Mutations in a minibinder against leucine-responsive regulatory protein

The target is the leucine-responsive regulatory protein of Pseudomonadota.

Target sequence: MTDYKLDNIDWKILDILHSDASTSNLELSEKVFLSPSPCSRRVKNLENLGYISRRVTLIDPRKAGLPVTVFVQVTMHHQVKKDLDHFAQRVLEWPQVMECYLMTGDFDYLIRVVTPDLFAYQEFLDQLTQVSGVDHVKSSFSLKPICYKTELPLGHLL

Starting binder sequence: GRRVTRFRLSPDGPEELDRAREVLEQAIERAEGDPEAAELYRMLLEYVLHLAENTDRRTVTVTIETDEDGDITIYFDERPRD

Backbone model:
């Protein structure tokens, strides 16, 4: 099977949509100089190929009552696969964990946690520190978000 | 420069608690023009005081880094007891 390559119209569609997914099919087709039917087929193909992975609405966490953001560095006693796999499975159960990465360097996991207050954060820490293999955690509170982007820098493809 | 203060919270160590309180109270005062930052520093002060009263849960080491503008970054290094 040969590699499929997107053309410039496909990349422009992705660029428009990941910046503003509320763009209607009519508006999108006008921006890429297609009639609506072929534009819609290109979008469906991009979904089928997995270039469009999800569509979501972003909610302001402060307005949702989640003003506390904490970056947590987790250090495990030993880098044993069983303990690392167990930790990763446990993390998936916590809705307050927004991101989790296995890291190179001096600690094992970096996680981003959102909570409504510090009491809720402490209750989360009680659970986190009880996970088998956890040696210690380092909590760093986000004081001021400077930037949070979901758009990819696609300029080299356009 | 940046100044770094690191201490362990203990129910028998009131000097460390007073030092943390002073740094956080100064941070709240310096943040008067930024109400979101001031509120977070107030929450962090409440957290430090709560942890000092509840040291039987976890061993906590607090690191406070102050830059030349007086802005602080605070880290909580927490271990389960036993």
């Amino acid at each position: 099977m040969t590699d499929y390559k997107l053309d410039n119209i496909d990349w422009k569609i992705l660029d428009i949509l990941h910046s503003d997914a509320s763009t209607s099919n009519l508006e999108l087709s006008e921006k890429v100089f297609l009639s609506p039917s072929p534009c819609s087929r290109r979008v469906k193909n991009l979904e089928n190929l997995g270039y469009i992975s999800r569509r979501v609405t972003l909610i302001d966490p402060r307005k949702a009552g989640l003003p506390v953001t904490v970056f947590v560095q987790v250090t495990m006693h030993h880098q044993v696969k069983k303990d690392l796999d167990h930790f990763a499975q446990r993390v998936l159960e916590w809705p307050q964990v927004m991101e989790c990465y296995l890291m190179t360097g001096d600690f094992d996991y970096l996680i981003r946690v959102v909570t409504p207050d510090l009491f809720a954060y402490q209750e989360f820490l009680d659970q986190l520190t009880q996970v088998s293999g956890v040696d210690h955690v380092k909590s760093s509170f986000s004081l001021k978000p400077i930037c949070y982007k979901t758009e990819l820098p696609l300029g080299h493809l356009l | 420069g940046r100044r770094v203060t690191r201490f362990r919270l203990s129910p028998d160590g009131p000097e460390e608690l007073d030092r943390a309180r002073e740094v956080l109270e100064q941070a709240i005062e310096r943040a008067e023009g930024d109400p979101e930052a001031a509120e977070l520093y107030r929450m962090l002060l409440e957290y430090v005081l709560h942890l000092a009263e509840n040291t039987d849960r976890r061993t906590v080491t607090v690191t406070i880094e102050t830059d030349e503008d007086g802005d602080i970054t605070i880290y909580f290094d927490e271990r389960p007891r036993d």

All structures and binding outcomes described here come from computation, not from experiment.

1. L40E and L44W together are predicted to impair binding. In the starting design, which serves as the template, these leucines of binder helix 2 rest on target Leu143 and Phe141, respectively. The candidate has no reliable pose, but a charge and a bulky ring may fit poorly on this nonpolar surface.

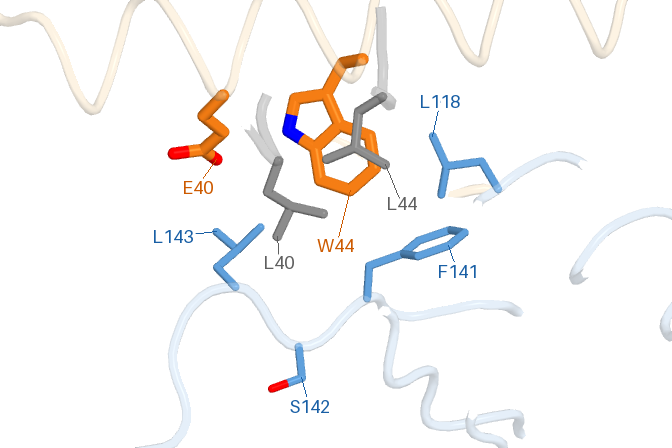
L44W and L40E near target Phe141 and Leu143, with old side chains in gray, new ones in orange and target residues in blue. The close-ups each come from a single predicted structure, whose polar contacts are dashed; the text follows the consensus of the predictions, so the two can differ.

2. With Y41S, R57K, R58F and P80A, predicted affinity decreases sharply. The template's Arg57 and Arg58 form salt bridges with target Asp126, while its Tyr41 meets target Leu143 and its Pro80 meets target Thr129. Phenylalanine cannot pair with aspartate, and serine and alanine offer less packing surface, although the uncertain pose leaves the cause open.

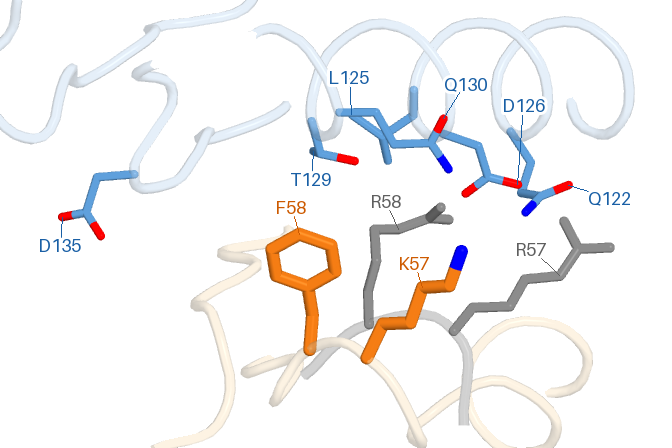
R58F and R57K near target Asp126 and Thr129.

3. L44T and R57S are predicted to impair binding severely. No dependable pose emerges. Threonine is probably too short and polar to replace leucine against target Phe141, and serine in the binder's loop cannot keep the salt bridge to target Asp126.

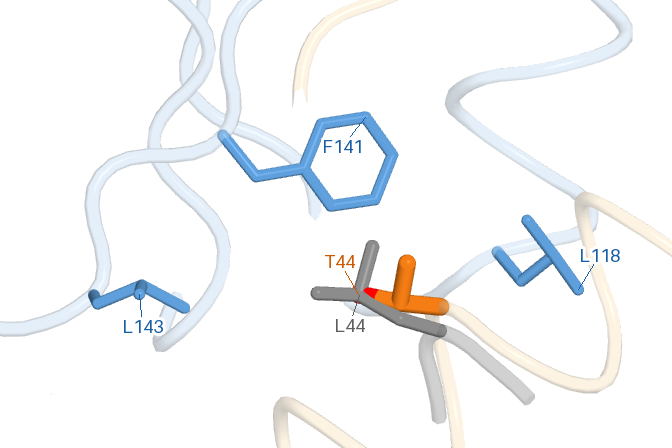
L44T with target Leu118, Phe141 and Leu143.

4. Predicted affinity decreases steeply for L44K, R58Y, I74M and E78K. In the template, Ile74 only grazes the target, and Glu78 in strand 3 makes a backbone hydrogen bond to target Val137. A lysine facing target Phe141 from position 44 is a plausible liability, but the candidate cannot be placed with confidence.

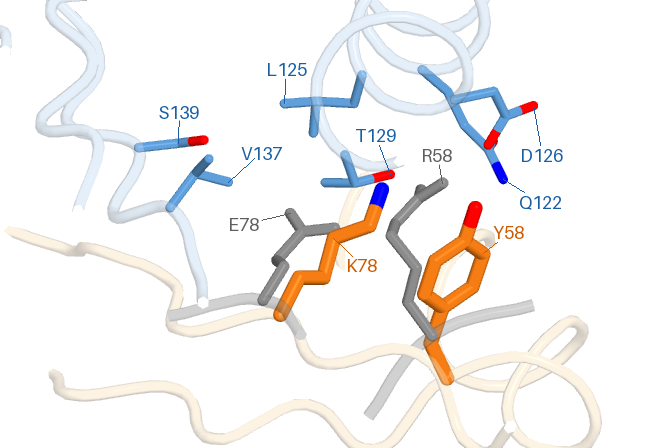
E78K and R58Y, laid onto the earlier design's pose, near target Asp126 and Val137.

5. The conservative pair M43V and L44M is predicted to impair binding. The original helix 2 residues cover target Leu118 and Phe141. Both replacements are nonpolar, so shape may matter as well, though no trustworthy pose is available to show this.

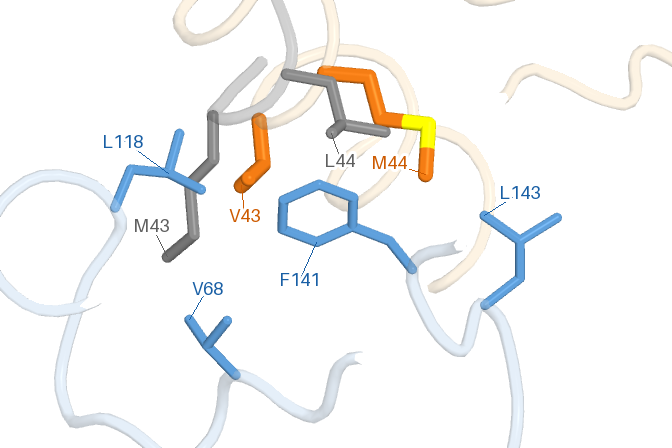
L44M and M43V near target Leu118 and Phe141.

6. R58Y and Y75W leave predicted affinity about the same. On binder strand 2, Tyr58 exchanges the salt bridge to target Asp126 for hydrogen bonds to its side chain and backbone, and lies against target Leu125 and Thr129. Binder Trp75 covers target Lys138 and Ser140 as tyrosine did. The exchange appears even, and the template stays.

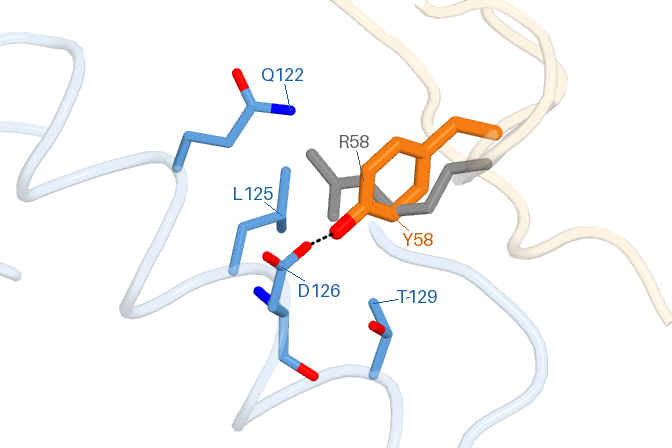
R58Y with target Leu125, Asp126 and Thr129.

7. L40M and Y75S are predicted to improve binding. Binder Met40 keeps the contact with target Leu143, while Ser75 on strand 3 retains target Lys138 but gives up Ser140. Elsewhere, binder Asp34 gains a salt bridge to target Lys144. A ring at position 75 seems dispensable, though neither mutation can be credited alone. This candidate becomes the template.

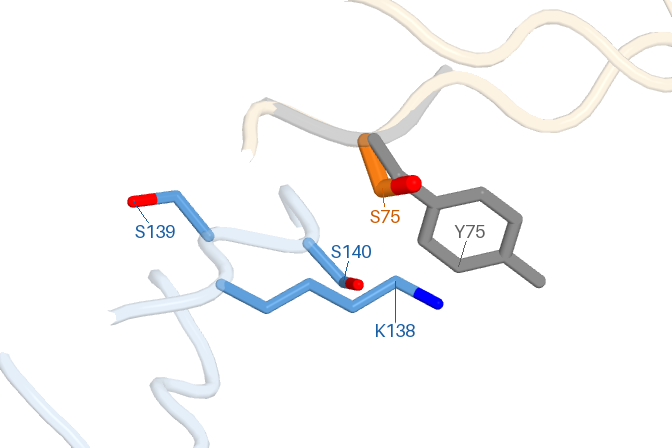
Y75S with target Lys138, Ser139 and Ser140.

8. Predicted affinity is essentially unchanged by E36F and I72V. In helix 2, Phe36 loses glutamate's salt bridge to target Arg62 but still lies against that residue, and binder Val72, like isoleucine, only brushes target Leu143. Packing may compensate for the lost charge pair. Neither mutation is kept.

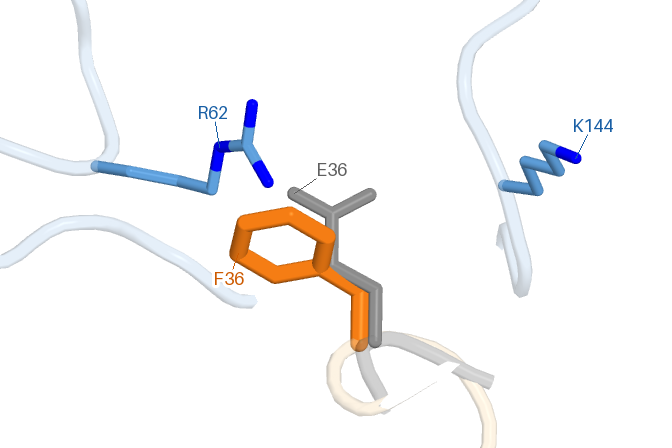
E36F with target Arg62 and Lys144.

9. For L44F, Y47H, R57L and I74V, predicted affinity decreases. Binder Phe44 reaches target Leu143 as well as Phe141, His47 adds a hydrogen bond to target Gln122, and Val74 remains marginal. However, binder Leu57 loses arginine's bonds to target Gln122 and Asp126, the Asp34 salt bridge disappears, and binder Tyr41 leaves target Leu143. These losses may outweigh the gains.

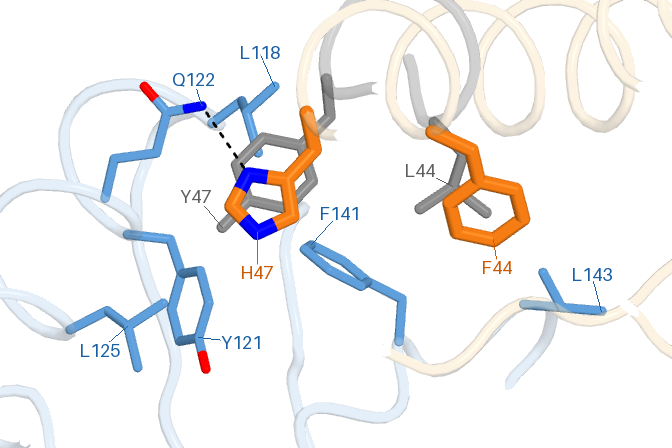
Y47H and L44F near target Gln122, Phe141 and Leu143.

10. Y41H and M43R, both in helix 2, are predicted to impair binding. His41 still meets target Leu143, but with a smaller, more polar ring. Arg43 only skims target Leu118, against which methionine packed. Either change could weaken the nonpolar contact, and the template is retained.

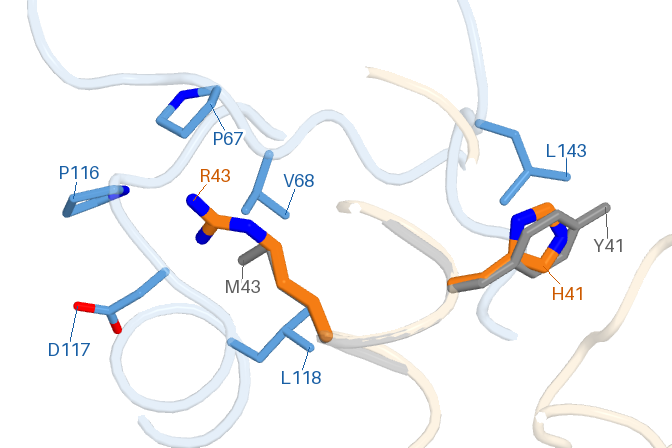
M43R and Y41H near target Val68, Leu118 and Leu143.

11. With M43R, R58Y, F76M and E78F, predicted affinity increases greatly. On strand 3, Phe78 keeps the backbone bond to target Val137 and adds packing against target Leu125 and Ser139, while Met76 preserves the contacts with target Ser139 and Phe141. Binder Tyr58 hydrogen-bonds to target Asp126 and Thr129. Binder Arg43 now rests on target Val68, and Met40 extends to target Leu118 and Phe141, although binder His50 loses its hydrogen bond to target Gln122. A ring suits the nonpolar Leu125 better than a carboxylate and may explain much of the gain, but E78F is never tested alone. All four mutations enter the template.

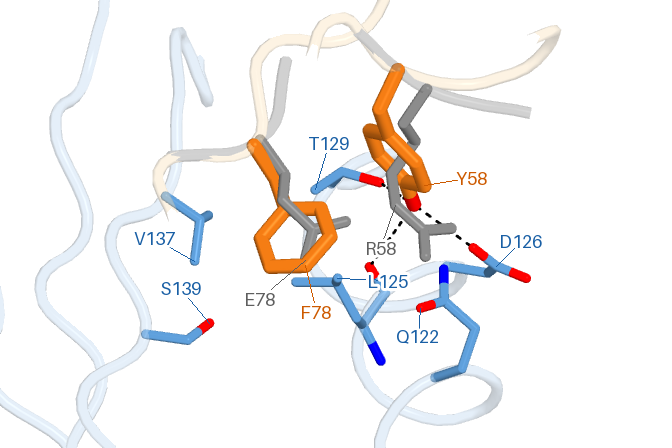
R58Y and E78F near target Leu125, Asp126, Val137 and Ser139.

12. H50W and D77V are predicted to improve binding. In helix 2, the larger Trp50 spans target Phe119 and Gln122, where histidine packed only on Phe119. Binder Val77 settles against target His136 and Lys138, which aspartate scarcely reached, and its branched side chain suits a strand. Both add nonpolar contact, a likely source of the gain, and both are carried forward.

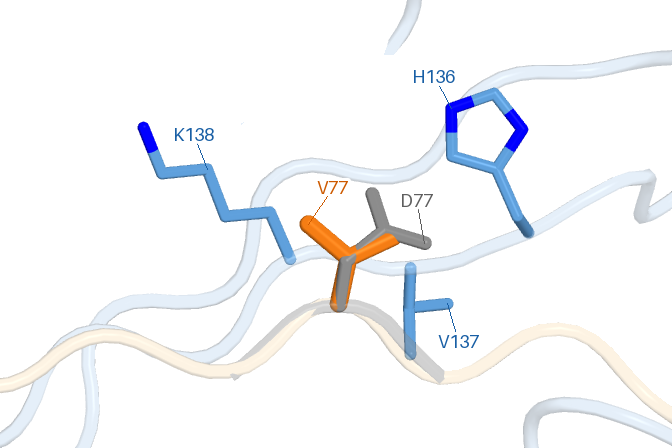
D77V with target His136, Val137 and Lys138.

13. Predicted affinity decreases markedly with E36Q, A37L, L44H and P80E. Binder Gln36 holds target Arg62 by a hydrogen bond instead of a salt bridge, Leu37 reaches target Leu143, and Glu80 largely loses proline's contact with target Thr129. Binder His44 still meets target Leu118 and Phe141, but Met40 withdraws from both. A polar ring may disturb this hydrophobic cluster.

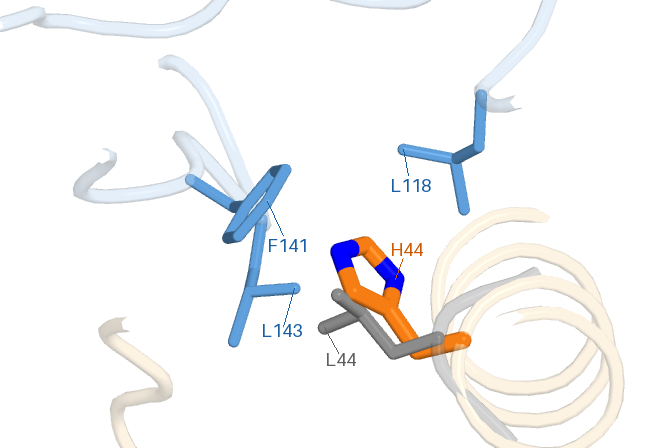
L44H with target Leu118, Phe141 and Leu143.

14. A37V and D71I have no appreciable effect on predicted affinity. Val37 in helix 2 gains contact with target Lys144, apparently too peripheral to matter, and position 71 on strand 3 makes no lasting target contact with either side chain. The template stands.

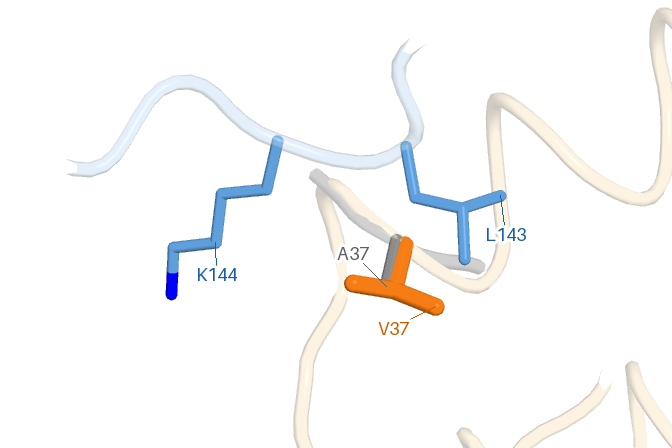
A37V with target Leu143 and Lys144.

15. After R57K and E65V, predicted affinity holds level. Binder Lys57 forms a salt bridge with target Asp126, which the template's arginine now hardly contacts, and Val65 on strand 2 stays clear of the target. An exposed charge pair on a loop may be worth little, and the mutations are not adopted.

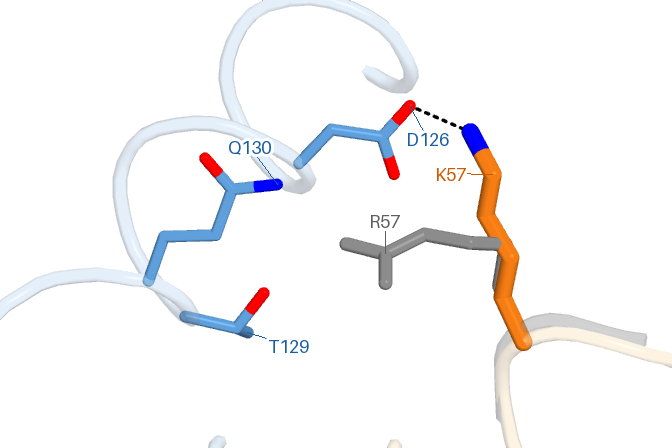
R57K with target Asp126, Thr129 and Gln130.

16. L44E and S75T are predicted to impair binding strongly. Binder Thr75 gains packing on target Lys138 and Ser140, but Glu44 retains little contact with target Leu118 and Phe141. Binder Met40 also loses those residues, and the Asp34 salt bridge breaks. A charge facing the nonpolar patch is the likelier cause, since position 75 has accommodated larger residues.

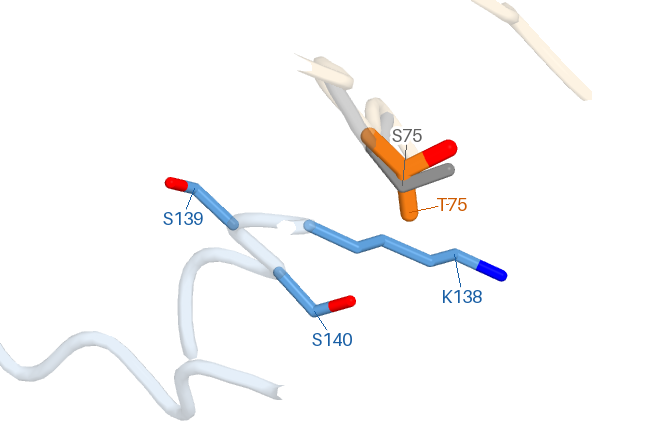
S75T with target Lys138, Ser139 and Ser140.

The best design overall is candidate 12, which carries L40M, M43R, H50W, R58Y, Y75S, F76M, D77V and E78F. Its interface is modelled with confidence, and its predicted affinity is far above that of the starting design.

Final binder sequence: GRRVTRFRLSPDGPEELDRAREVLEQAIERAEGDPEAAEMYRRLLEYVLWLAENTDRYTVTVTIETDEDGDITISMVFRPRD

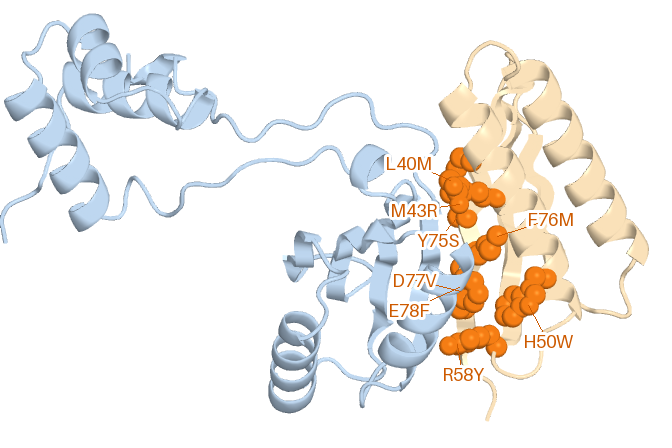
The final complex, with the target in pale blue, the binder in pale orange and side chains that differ from the start as orange spheres.

The predictions favor a binder that covers target Leu118, Phe141 and Leu143 with nonpolar or aromatic side chains, here Met40, Tyr41, Leu44, Tyr47 and Met76. Leucine appears best at position 44. Every candidate replacing it loses predicted affinity, most heavily with polar or charged residues, although each also carries other mutations.

They also favor backbone pairing of binder positions 76 and 78 with target Ser139 and Val137, surrounded by close packing. The binder offers Phe78 to target Leu125, Val77 to target His136 and Lys138, Trp50 to target Phe119 and Gln122, and Pro80 to target Thr129. Binder Tyr58 adds hydrogen bonds to target Asp126 and Thr129, while a small serine suffices at position 75.

At the rim, binder Asp34, Glu36 and Arg79 pair with target Lys144, Arg62 and Asp135, respectively, though removing a salt bridge at position 36 or adding one at 57 accompanies little predicted change. Above all, the predictions favor avoiding polar or charged side chains at position 44, where the binder faces target Leu118 and Phe141.